The target is a lipocalin-like domain-containing protein from Actinomycetes.

Target sequence: MKGVPSMTITGHAAARNGREAREEVRRKLLGAWQLVSYTARSTEGEVIHPLGTTPYGLIVYTAEGYMSAQLGRGDRSPMRSARLEDAAADELTQAAAGYLAYGGPFEVVDPVTVEHHVTTSLFPNWIGRSQVRKVRFEGALLKLSVAAPTRLWGAERTAELTWSRLA

Starting binder sequence: MRELTFEDIQRFAEDVAEAFIDAGGDAEKLEEALERLAEEAEKELGEKGKENFIAIAKFFLRQLLMMGMDPEEFAEDFRRRR

All structures and binding effects here are computed rather than measured, and they may be mistaken.

Would N52E+R62K+Q63M be a step backward for the starting binder? All three sit in its helix 3, where N52 hydrogen-bonds to target Q94, R62 to the target backbone at P50 and A97, and Q63 to target W126.

Yes, predicted binding worsens sharply. No reliable bound structure emerges, so the loss of those hydrogen bonds is only a possible cause. The starting binder remains the working design.

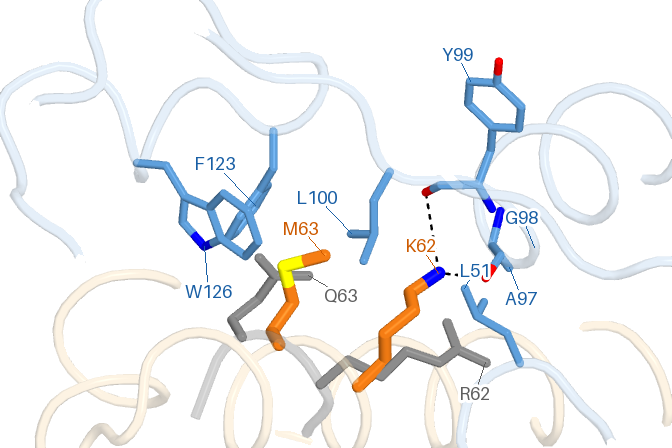
R62K+Q63M near target L51, A97, F123 and W126, with old side chains gray, new ones orange and target residues blue. Only one of the repeated predictions is pictured each time, with dashes for its possible hydrogen bonds; a bond that most other predictions lack is treated as absent in the text.

What happens to modelled affinity with E28D+E31I+M66A? In helix 2, E28 has no lasting contact and E31 hydrogen-bonds to the backbone of target W153. In helix 3, M66 nestles among target Y38, L100, W126 and L161.

Predicted affinity falls. D28 gains a salt bridge to target R151, but I31 loses the hydrogen bond and A66 packs against only W126 in the target pocket. Emptying that hydrophobic space probably contributes.

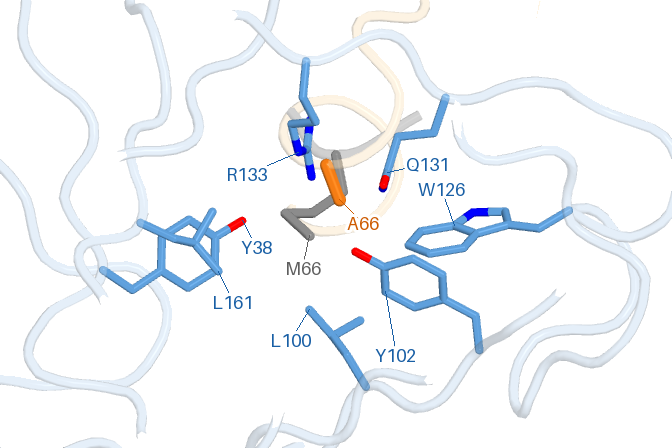
M66A among target Y38, L100, W126 and L161.

True or false: with F6R+E28K+M66F+D77E, the binder is no longer expected to bind as well as the working design. F6 in helix 1 rests on target A89 and L92, E28 is free, M66 fills its pocket, and D77 in helix 4 grazes target N125.

True, it is predicted to bind less well. R6 adds hydrogen bonds to the target backbone, F66 reaches target L71 and Y102, and E77 pairs with target R129. Binder I9 leaves target T93, but the contacts do not readily explain the decline.

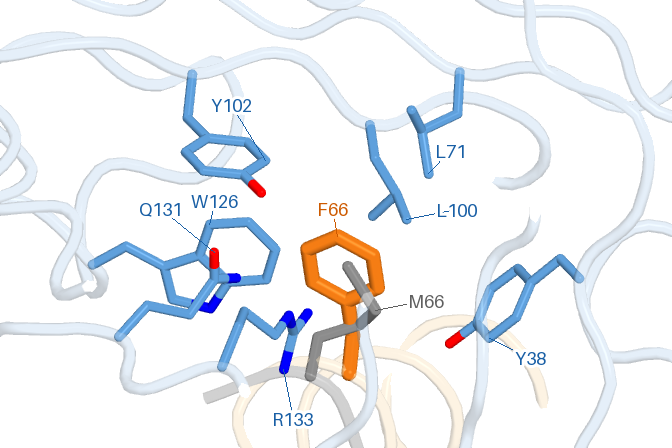
M66F with target Y38, L71, L100, Y102 and W126.

Is L61Q worth synthesizing if my goal is tighter predicted binding? L61, in helix 3, lies against target L152 and W153.

Yes, likely so: predicted binding improves. Glutamine keeps that packing and adds a hydrogen bond to target W153, while binder L65 shifts from target T150 and L152 to Y38 and A159. The site seems to suit a side chain with a polar tip. L61Q enters the working design.

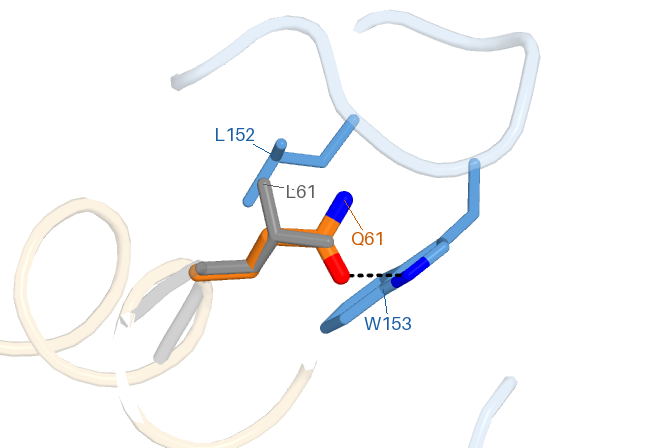
L61Q beside target L152 and W153.

Would F59L+M66R+E73K+F74I set the binder back? F59 in helix 3 and F74 in helix 4 both touch target F123, M66 occupies the hydrophobic pocket, and E73 forms a salt bridge with target R129.

Yes, modelled binding is far worse, with no dependable structure to inspect. Burying a charge at 66, placing lysine near the target's arginine and removing the aromatic rings could each hurt.

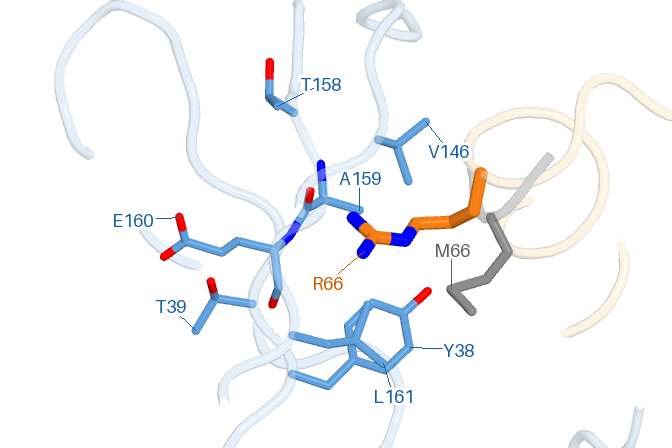
M66R, laid onto the earlier design's pose, near target Y38, V146, A159 and L161.

How does predicted affinity respond to E31D+R62A+Q63R+M66V? E31 and R62 hydrogen-bond to the target backbone, Q63 bonds to target W126, and M66 sits in the pocket.

Computed affinity drops steeply, and the binder cannot be placed with confidence. The shorter side chains may fall short of their partners, while R63 would bring a charge to an aromatic patch.

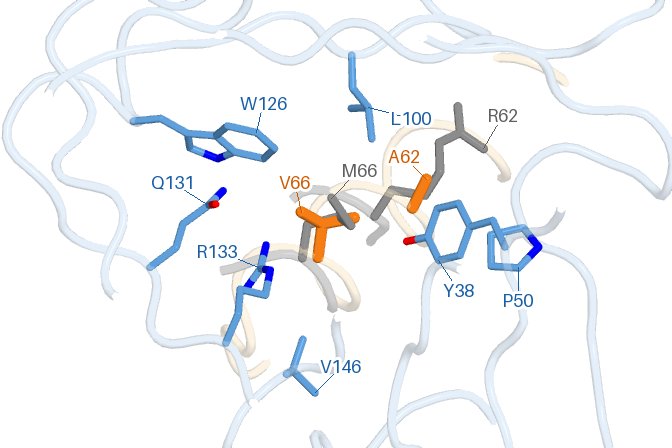
R62A+M66V near target Y38, P50, L100 and W126.

True or false: K58E+Q63M+M67S weakens modelled binding relative to the working design. Along helix 3, K58 has no regular partner, Q63 meets target F123 and W126, and M67 touches target W126, R129 and Q131.

False; it is predicted to bind better, and all three mutations are kept. M63 gives up a hydrogen bond but adds packing on target L100, S67 retains only target W126, and E58 stays free. Methionine plausibly suits this nonpolar patch, though its effect is not isolated and it also appeared in the first design, which fared poorly.

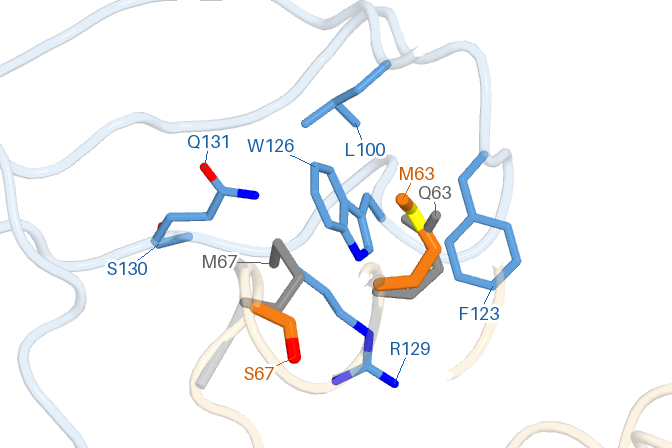
Q63M+M67S with target L100, F123, W126, R129 and Q131.

Is E31Y+A55Q+M63Y+M69Y worth making for tighter predicted binding? E31 bonds to the target backbone at W153 and G154, A55 skims target Q94 and A97, M63 covers target L100, F123 and W126, and loop residue M69 leans on target R129.

No, it is expected to bind far worse. Y31 loses contact, and Q55 meets target Q94 while binder N52 loses its hydrogen bond there. Y63 and Y69 keep the same neighbors. Lost hydrogen bonds and crowding are both plausible causes.

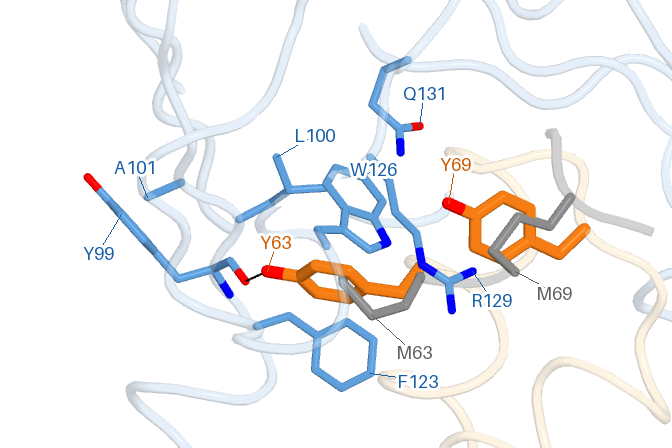
M63Y+M69Y near target L100, F123, W126 and R129.

Would M66F alone be a step backward? M66 still lies among target Y38, L100, W126 and L161.

No, the prediction is more like standing still. The ring additionally reaches target L71 and Y102, while binder R62 loses its hydrogen bond to target P50. The pocket apparently accepts a larger hydrophobic group without rewarding it, and M66 stays.

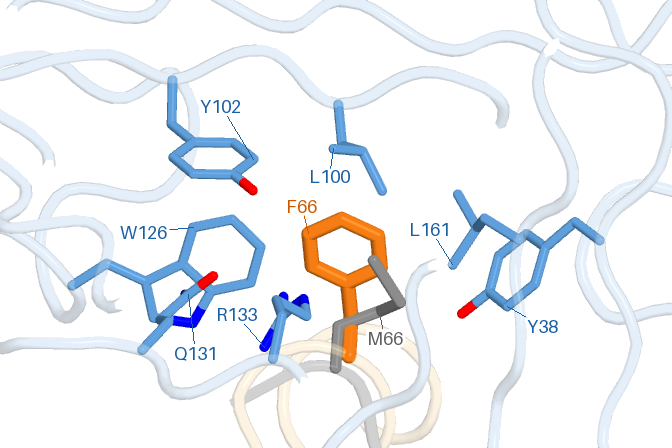
M66F among target Y38, L100, Y102, W126 and L161.

What happens to computed affinity when E18Q+K43E+F60M+F78L is introduced? E18 in helix 1 and K43 in helix 2 make no sustained contact, F60 in helix 3 presses on target F123, and F78 in helix 4 brushes target F123 and N125.

Predicted affinity rises, and all four join the working design. M60 still meets target F123, L78 only grazes target N125, and Q18 and E43 remain free. Binder D77 loses a hydrogen bond to target N125. These contacts do not explain the gain.

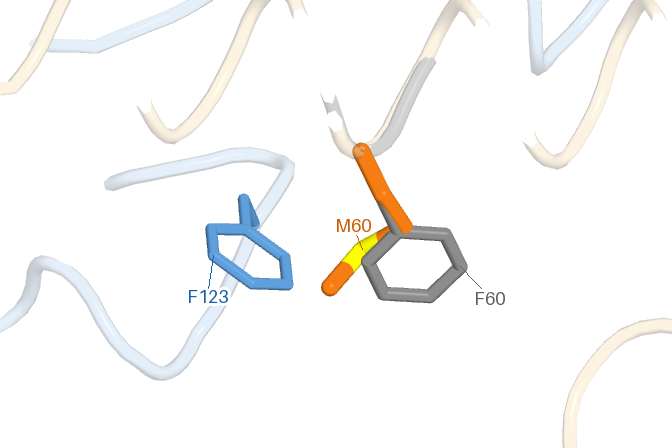
F60M beside target F123.

True or false: with F6L+Q61I+M63I, the binder falls behind the working design. F6 touches target A89 and L92, Q61 hydrogen-bonds to target W153, and M63 spans target L100, F123 and W126.

True, it is predicted to bind much less well. L6 no longer reaches target L92, I61 loses target W153, and I63 loses target L100. All are hydrophobic, so reach, shape and the missing hydrogen bond probably matter more than greasiness alone.

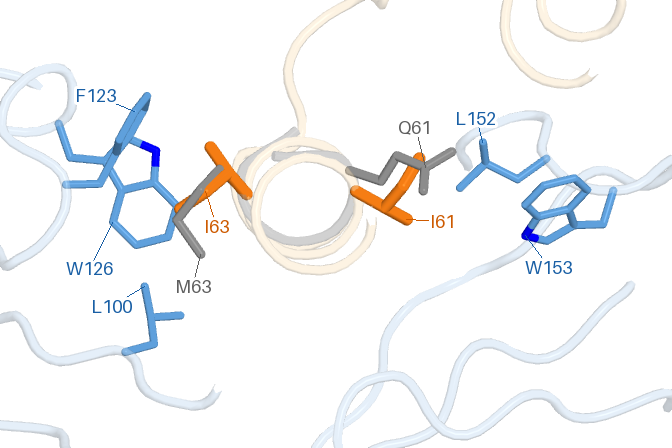
Q61I+M63I with target L100, F123, W126, L152 and W153.

Should I synthesize R62F if I want tighter modelled binding? R62 lies against target P50 and L51 and bonds to the backbone of target P50 and A97, but it sits near the like-charged target R73.

No, predicted binding is weaker. Phenylalanine contacts target Y38, L51 and L100, yet its ring cannot donate hydrogen bonds. Arginine's bonds to the backbone seem to outweigh any repulsion it suffers.

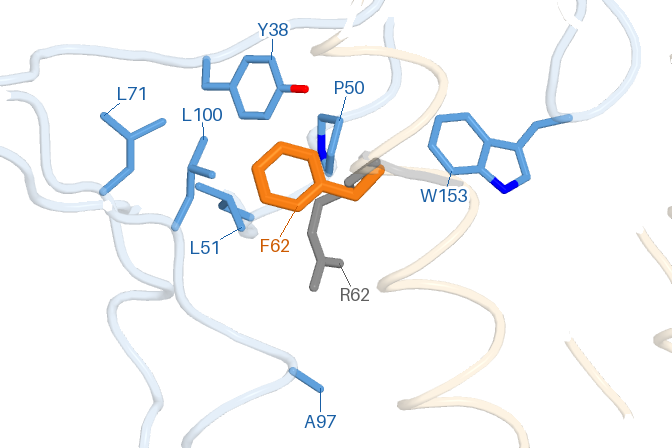
R62F near target Y38, P50, L51, A97 and L100.

Would F6I be a step backward? The ring of F6 rests on target A89 and L92.

No, modelled binding hardly moves. I6 keeps only target A89, and binder N52 loses its bond to target Q94, suggesting some tolerance at this end of the interface. The working design retains F6.

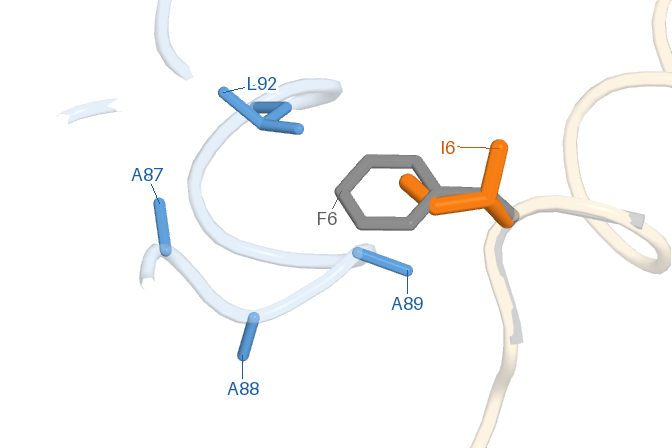
F6I beside target A89 and L92.

What does F59Y+F74Q+D77E+R80L do to modelled affinity? F59 touches target A97 and F123, F74 also meets target F123, D77 now pairs with target R129, and R80 has no stable contact.

Predicted affinity falls a long way. Y59 and E77 keep their partners and L80 stays free, but binder Q74 and M60 both lose target F123, and binder E73 loses its salt bridge. A polar residue at 74 may unsettle the hydrophobic cluster, although the other mutations could share the blame.

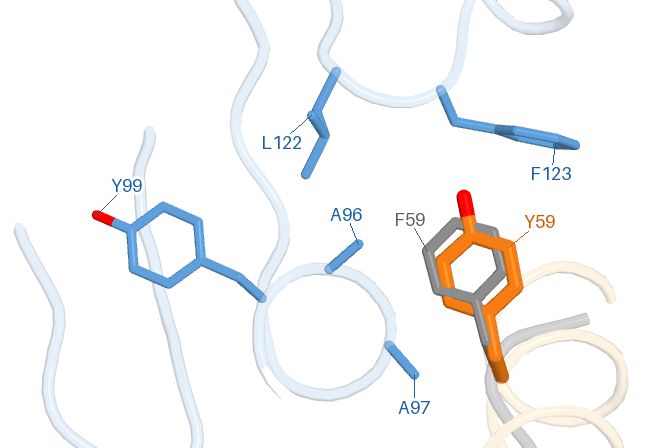
F59Y near target A97, Y99, L122 and F123.

True or false: T5F leaves computed binding weaker than in the working design. T5, in a loop before helix 1, only skims target A89.

False; it is predicted to bind about as well. F5 makes the same glancing contact, so the ring apparently finds little surface to cover, and binder L4 slips off target D90. The mutation is not kept.

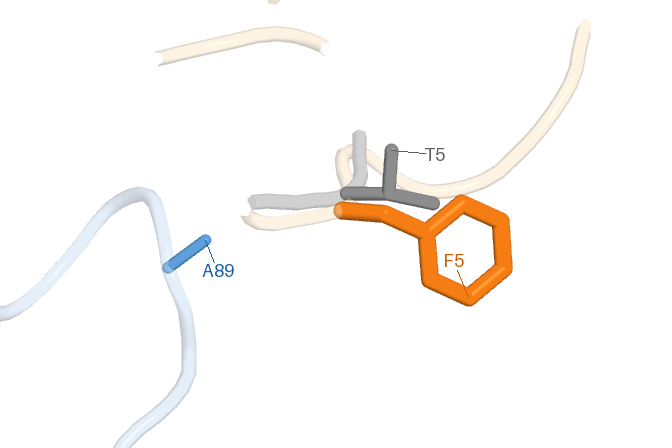
T5F beside target A89.

Is R62M+M69F+E73D+R81N worth synthesizing for tighter predicted binding? R62 holds the target backbone, M69 and E73 engage target R129, and R81 in helix 4 rests on target N125.

No, its computed binding is far worse. M62 touches target Y38 and L51 without the hydrogen bonds, D73 loses the salt bridge, and N81 scarcely reaches its partner. F69 adds target W126, which seemingly cannot make up for the lost polar contacts.

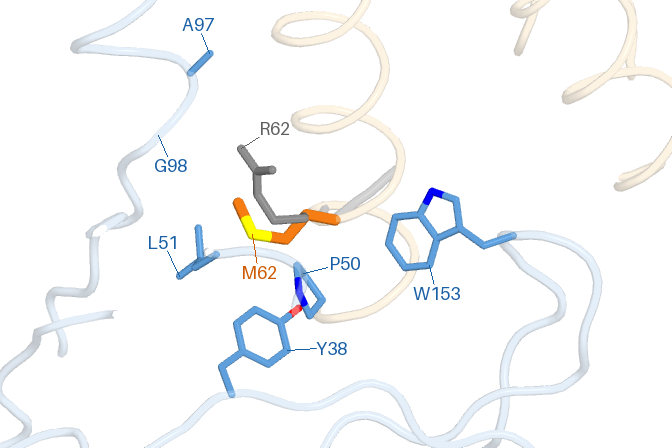
R62M near target Y38, P50, L51 and A97.

Would F74M cost the binder ground? F74 extends from helix 4 to lie against target F123.

Yes, predicted binding worsens. Methionine makes only faint contact with that ring, although binder D77 gains a hydrogen bond to target N125. This single mutation suggests that aromatic packing at 74 is valuable.

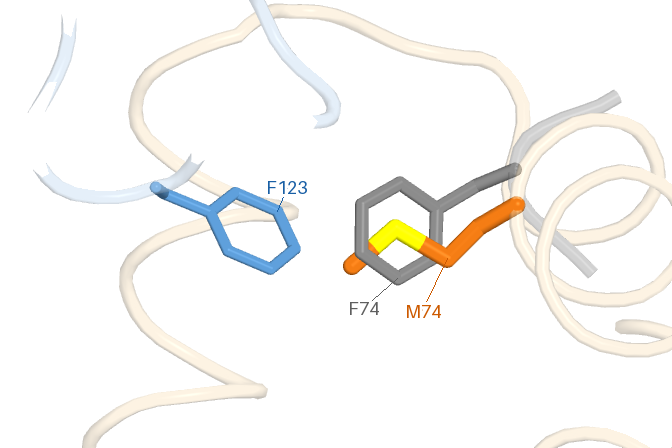
F74M beside target F123.

Where does computed affinity go with F6W+S67N+R81T? F6 sits on target A89 and L92, S67 on target W126, and R81 on target N125.

It drops sharply in the prediction. W6 keeps the same partners and N67 adds a hydrogen bond to target Q131, but T81 loses contact. Binder M60 and M63 also part from target F123 and L100, respectively, so the bulkier residues may disturb the central packing.

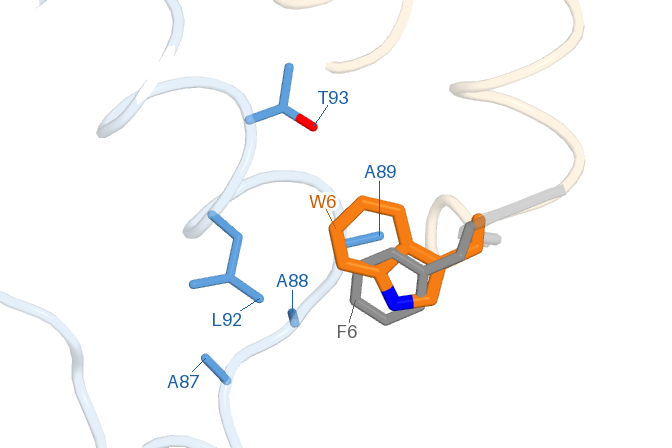
F6W near target A89, L92 and T93.

Which design comes out best overall? It carries E18Q+K43E+K58E+F60M+L61Q+Q63M+M67S+F78L, has a confidently modelled interface, and is predicted to bind far better than the starting binder.

Final sequence: MRELTFEDIQRFAEDVAQAFIDAGGDAEKLEEALERLAEEAEEELGEKGKENFIAIAEFMQRMLLMSGMDPEEFAEDLRRRR

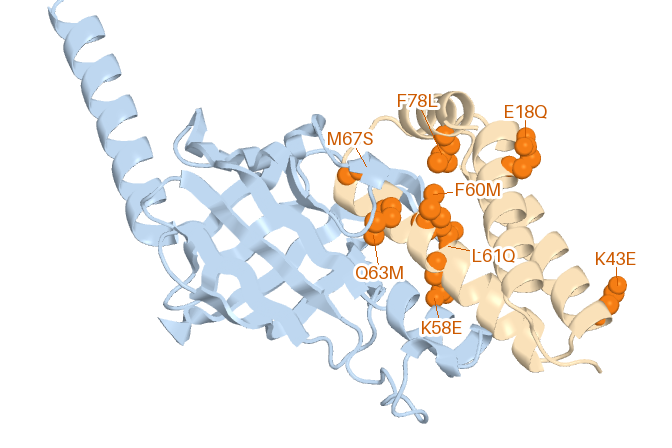
The whole final complex, with the target pale blue, the binder pale orange and side chains that differ from the start shown as orange spheres.

What does this target want from a binder? The predictions favor a hydrophobic center carried by helix 3. Methionine or phenylalanine at binder position 66 fills the pocket of target Y38, L100, W126 and L161, while binder F59, M60, M63 and F74 gather around target F123. Of that cluster, only F74 is tested alone, and it does better than methionine.

Around this center, the predictions favor polar groups with enough reach: glutamine at 61 for target W153, arginine at 62 for the target backbone at P50 and A97, and, less certainly, glutamates at 31 and 73 for the target's W153 backbone and R129. Binder positions 5 and 6 tolerate some change without gain.

The predictions argue against trading R62 for a hydrophobic residue or removing the ring at 74. Designs with several mutations also caution against a small or charged residue at 66 and against shortening E73 or reversing its charge. Extra contacts alone do not ensure better predicted binding, especially when they displace existing hydrogen bonds.